Student: An exposed methionine, flanked by a tryptophan and a phenylalanine, marks this site on a DnaA N-terminal domain-containing protein from Actinomycetota. How should a 69-residue minibinder fit around it?

Target: MDEAHEIDLAGLKTRWNDILDDLESTNRTAWMALFDGRLAAVDSHTVTLDFSDATKLAGGHGFERARRPQFAEALSQSIGRILGSPLRVIVTADD

Starting binder: QRYYTRKEMILRIAEAVLKDKPPAVVAIALELIRQFAKKNDDNGIFELLFIVEEEGDEEALRRFAEKNQ

Predicted starting complex, target first:
Amino acid sequence: MDEAHEIDLAGLKTRWNDILDDLESTNRTAWMALFDGRLAAVDSHTVTLDFSDATKLAGGHGFERARRPQFAEALSQSIGRILGSPLRVIVTADD
Amino acid sequence: QRYYTRKEMILRIAEAVLKDKPPAVVAIALELIRQFAKKNDDNGIFELLFIVEEEGDEEALRRFAEKNQ
């Protein structure tokens, strides 16, 4: 049941640079922690940001920082400002 | 999929982080960035930039440099 303004993964990917720009301006540390995550999934309420490949590329503390809940909240707020409706951000990686 | 290359993002992060730091911190950070870049060590640059952003002082950078020589 699609509504005209609901976002799917492709639409979110199209706007992702704008969202990251907003995050940089409002919470630079969150932007640094989260920019390397991969958009894996989105539904009407949540987006999943996957760091499995980022931990292989980053090599260090990248996922530990990305798991800080205040960063996910900041990204959710940036999504809300750019898209008009926030999504709850879930951060994942392979264990 | 990411919308920027990793190197493009790291350069953008470096510009953002260093623009408001004391000159002494910037000088040390830039030298370390050059060293990591010679080794194609993007992860080292990224970790360095977190240290600059979170701690932001010369001693923190020198400790980081010692651990990574």

Tutor: Every structure and binding effect here is computed, not measured. That methionine is target M32, and the binder covers it with I13 and V17 from helix 1 and F50 and E53 from helix 3. Each trial starts from the parent sequence, meaning the best binder so far.

Student: Binder E53 lies against target M32 and forms a salt bridge with R28. Does E53L gain or lose affinity?

Tutor: It is predicted to lose affinity. No reliable pose emerges, so leucine's contacts are unknown, though losing the charge that pairs with target R28 is a plausible cause.

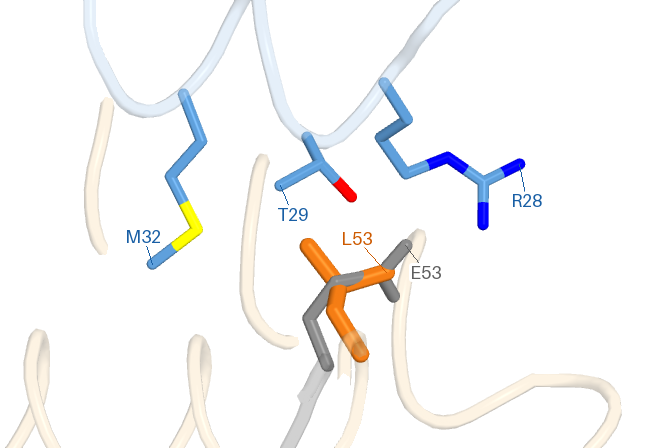
E53L near target R28, T29 and M32, with the old side chain gray, the new one orange and target residues blue. Throughout, dashed lines are the polar contacts of just the one model drawn; some don't hold up in repeat predictions, and the text doesn't count them.

Student: Binder Y3, in the opening loop, has no steady target contact. Does Y3N undermine what the parent sequence does well?

Tutor: No, it keeps pace in the prediction. Asparagine finds no lasting partner either, which probably explains the tie. A tie leaves the parent sequence as it is.

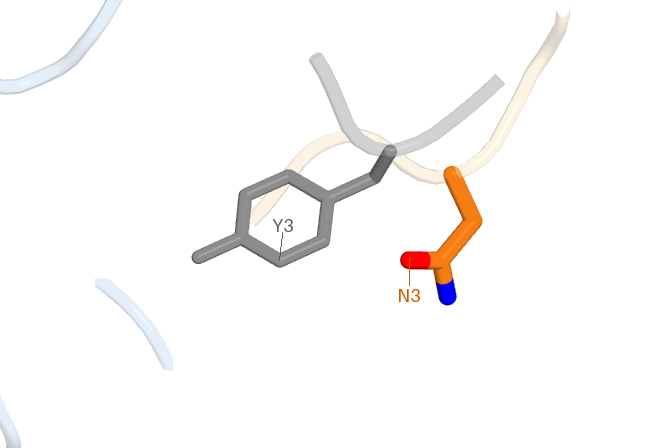
Y3N, with the old binder laid onto the new pose and no target residue close enough to draw.

Student: In the same loop, Q1 grazes target K13 and R38. Does Q1D make the binder stick better?

Tutor: No, predicted binding stays roughly where it is. Aspartate could in principle pair with those positive side chains, but it settles on neither.

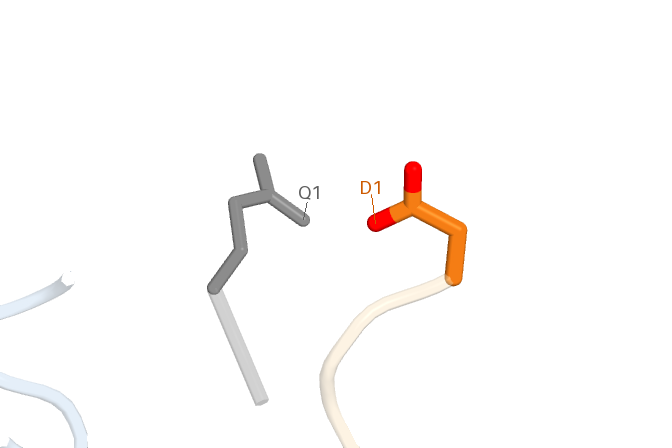
Q1D, with the old binder superimposed on the new pose and no target residue in drawing range.

Student: Binder E31, in helix 2, makes no consistent contact with the target. Would E31P tighten or loosen the grip?

Tutor: Likely neither, as modelled. Proline also stays off the target, while binder R6 picks up target D36 and binder F46 meets target M32. Proline often disrupts helices, but no cost shows here.

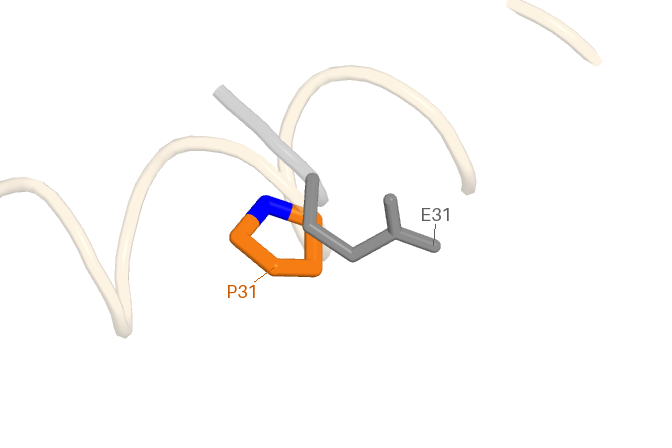
E31P, with no target residue near enough to show.

Student: If we introduce E53V, replacing the glutamate that touches target R28 and M32, should we expect improvement?

Tutor: No, expect a decline. Valine still rests on target M32, and binder N43 gains contact with target L57, but the salt bridge is gone. Nonpolar contact apparently cannot replace it.

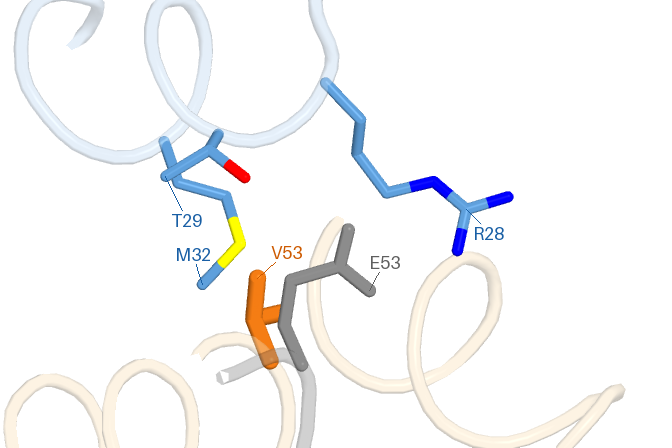
E53V beside target R28, T29 and M32.

Student: Binder A16, in helix 1, touches target W31 and has a backbone hydrogen bond with R28. Does A16S gain or lose affinity?

Tutor: It gains predicted affinity and joins the parent sequence. Serine keeps both contacts and adds a hydrogen bond to target E24. Its hydroxyl seems to reach the carboxylate without crowding the tryptophan.

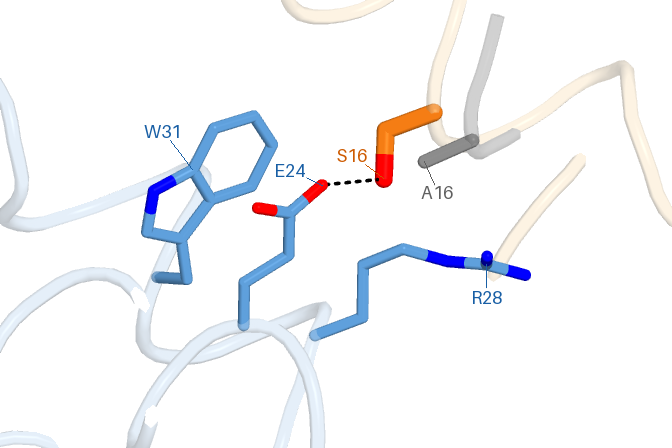
A16S among target E24, R28 and W31.

Student: Binder N43, in helix 3, now touches target A58 and hydrogen-bonds to the backbone of L57. Does N43D undermine the design?

Tutor: No, the modelled variant holds level. Aspartate stays against target A58 without the hydrogen bond, suggesting that bond contributes little.

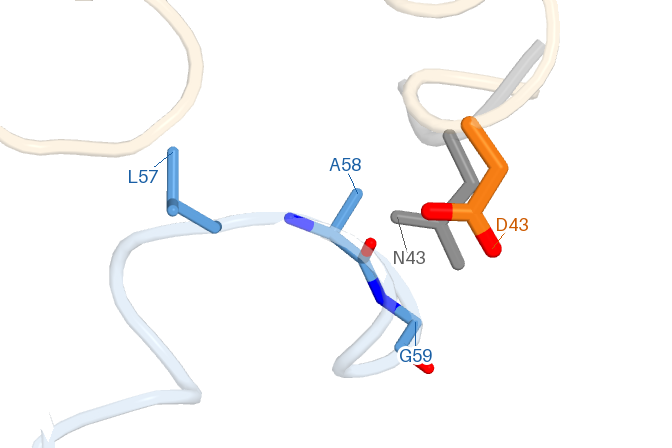
N43D next to target L57, A58 and G59.

Student: Binder M9, in helix 1, leans on target F35 and D36. Does M9Y make the binder stick better?

Tutor: No, computed binding is about the same. Tyrosine touches the same pair, so an aromatic ring appears to offer nothing extra.

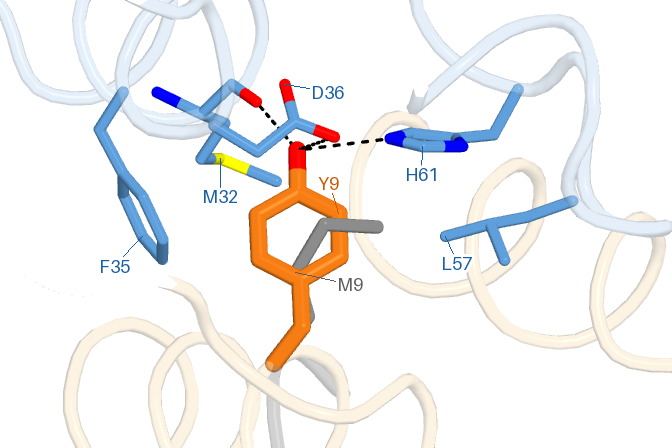
M9Y with target M32, F35, D36, L57 and H61.

Student: Binder F50, in helix 3, nestles among target T29, M32, A33 and R65. Would F50K tighten or loosen the grip?

Tutor: The prediction is a much looser grip. Lysine keeps only the packing against target M32 and brings a positive charge near R65. Lost nonpolar coverage and repulsion probably both hurt.

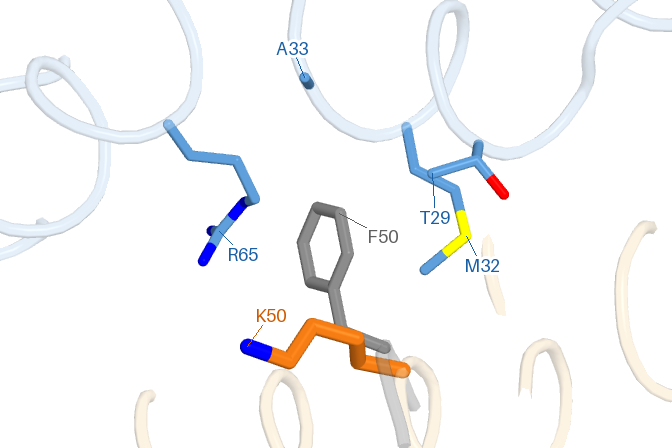
F50K amid target T29, M32, A33 and R65.

Student: Binder S16 hydrogen-bonds with target E24 and R28 and rests against W31. If we introduce S16Y, should we expect improvement?

Tutor: No, expect a steep decline. Tyrosine keeps both hydrogen bonds but lies against target E24 and R28 instead of W31. Some contacts appear elsewhere, yet binder Q1 loses its hold on target W16, G37 and L39. The ring is probably too bulky for this spot.

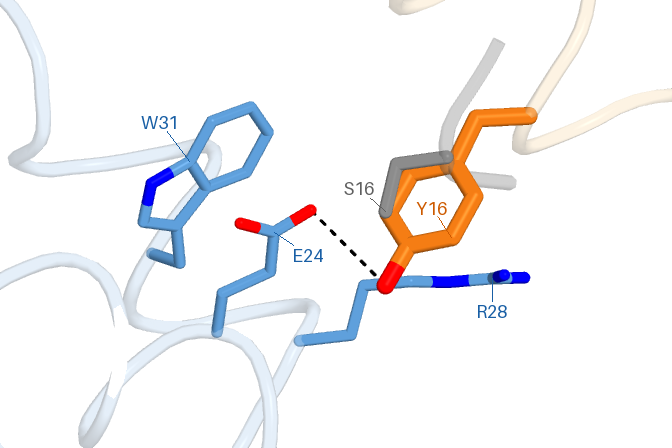
S16Y beside target E24, R28 and W31.

Student: E53A shortens the side chain that meets target R28 and M32. Does it gain or lose affinity?

Tutor: It loses predicted affinity. Alanine only brushes target T29 and M32, although binder V17 gains contact with target R28. Leucine, valine and alanine all fall short despite their different sizes, which points to the missing charge.

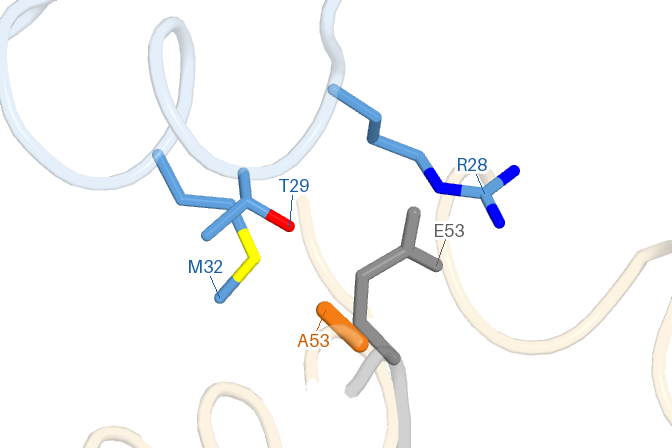
E53A near target R28, T29 and M32.

Student: Binder Y3 now rests on target R38. Does Y3W undermine the parent sequence?

Tutor: No, it is predicted to keep pace. Tryptophan touches target F35 instead. With asparagine also tolerated, this loop position seems to matter little.

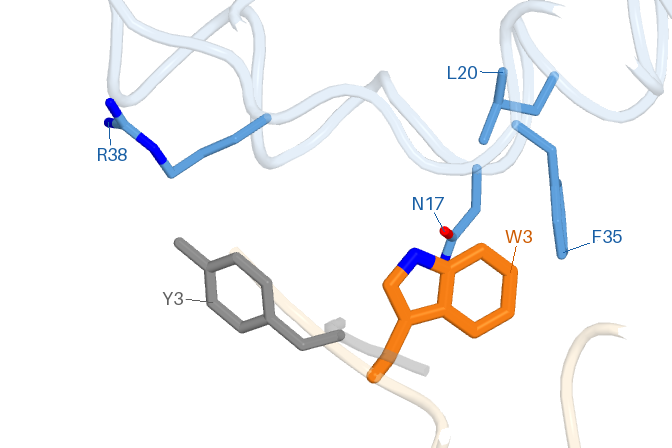
Y3W with target N17, L20, F35 and R38.

Student: Binder F46, in helix 3, skims target M32 and G62. Does F46Y make the binder stick better?

Tutor: Yes, predicted binding improves, and the change is kept. Tyrosine makes only light contact with target M32, A33, G62 and R65. Its hydroxyl offers a possible hydrogen bond, but these contacts alone do not explain the gain.

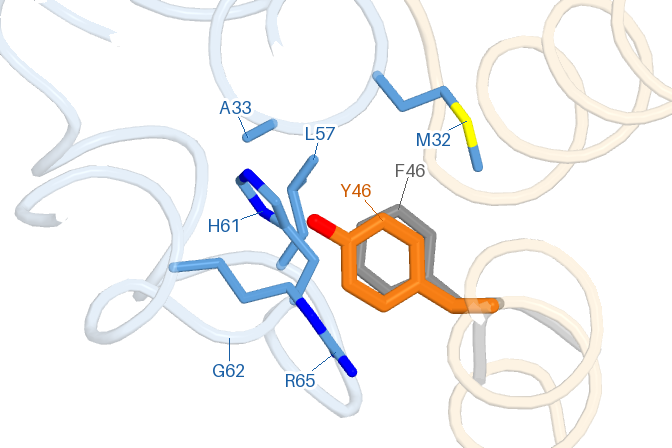
F46Y among target M32, A33, L57, H61, G62 and R65.

Student: Back at binder S16, which touches target E24, R28 and W31, would S16R tighten or loosen the grip?

Tutor: Loosen it, as modelled. Arginine keeps those partners and forms a salt bridge with target E24, but binder R12 loses its own bridge to that residue. Binder Y3 and Y4 also leave target R38 and F35, respectively. As with tyrosine, a large side chain here seems to disturb other contacts.

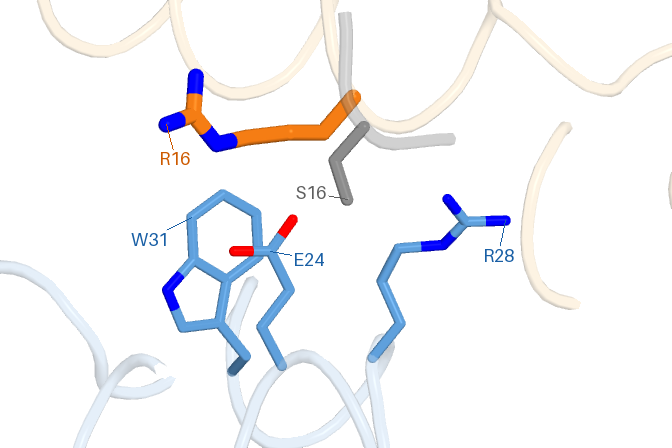
S16R next to target E24, R28 and W31.

Student: Binder M9 still lies against target F35 and D36. Should we expect improvement from M9A?

Tutor: Yes, improvement is expected, and alanine enters the parent sequence. It only grazes target F35, D36 and L57. Binder Q1, R6 and I10 gain contact with target L39, T55 and L57, respectively, while binder Y3 leaves target R38. Removing bulk may let the neighbours settle closer, which tyrosine would not allow.

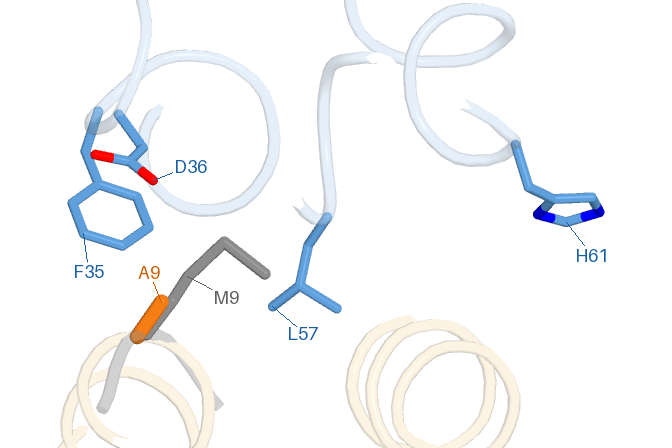
M9A beside target F35, D36, L57 and H61.

Student: Binder Y46 now hydrogen-bonds to the backbone of target M32 and sits against L57, A58 and G62. Does Y46M gain or lose affinity?

Tutor: It is computed to lose affinity. Methionine touches target F35 instead, and the binder shifts. New salt bridges form elsewhere, but binder Q1 comes away from target W16, G37 and L39. The tyrosine's ring and hydroxyl probably help hold the binder in place.

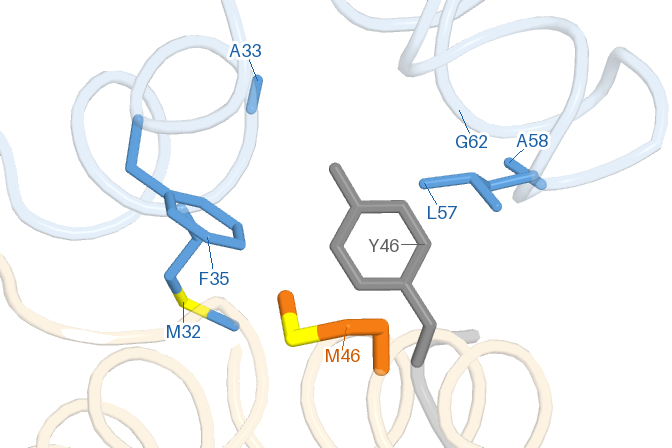
Y46M amid target M32, A33, F35, L57, A58 and G62.

Student: Which design is best overall?

Tutor: The one carrying M9A/A16S/F46Y. It is predicted to bind far better than the starting binder, and its interface is modelled with confidence.

Final binder: QRYYTRKEAILRIAESVLKDKPPAVVAIALELIRQFAKKNDDNGIYELLFIVEEEGDEEALRRFAEKNQ

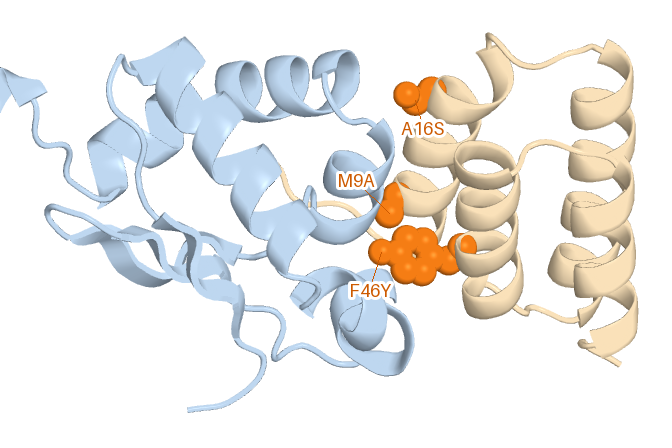
The whole final complex, with the target pale blue, the binder pale orange and the M9A/A16S/F46Y side chains as orange spheres.

Student: What does this target want from a binder?

Tutor: The predictions favor nonpolar cover over target W31, M32 and F35, with polar partners around the edge. Binder I13 and V17 supply part of that cover, though neither is varied here. Helix 3 does best with phenylalanine at 50, tyrosine at 46 to reach the backbone of target M32, and glutamate at 53 to pair with target R28. Helix 1 does best with small residues at two spots: serine at 16, bonding to target E24, and alanine at 9. Binder positions 1, 3, 31 and 43 tolerate the changes tried. The predictions argue against bulk at 16, methionine at 46, lysine at 50 beside target R65, and a nonpolar residue at 53.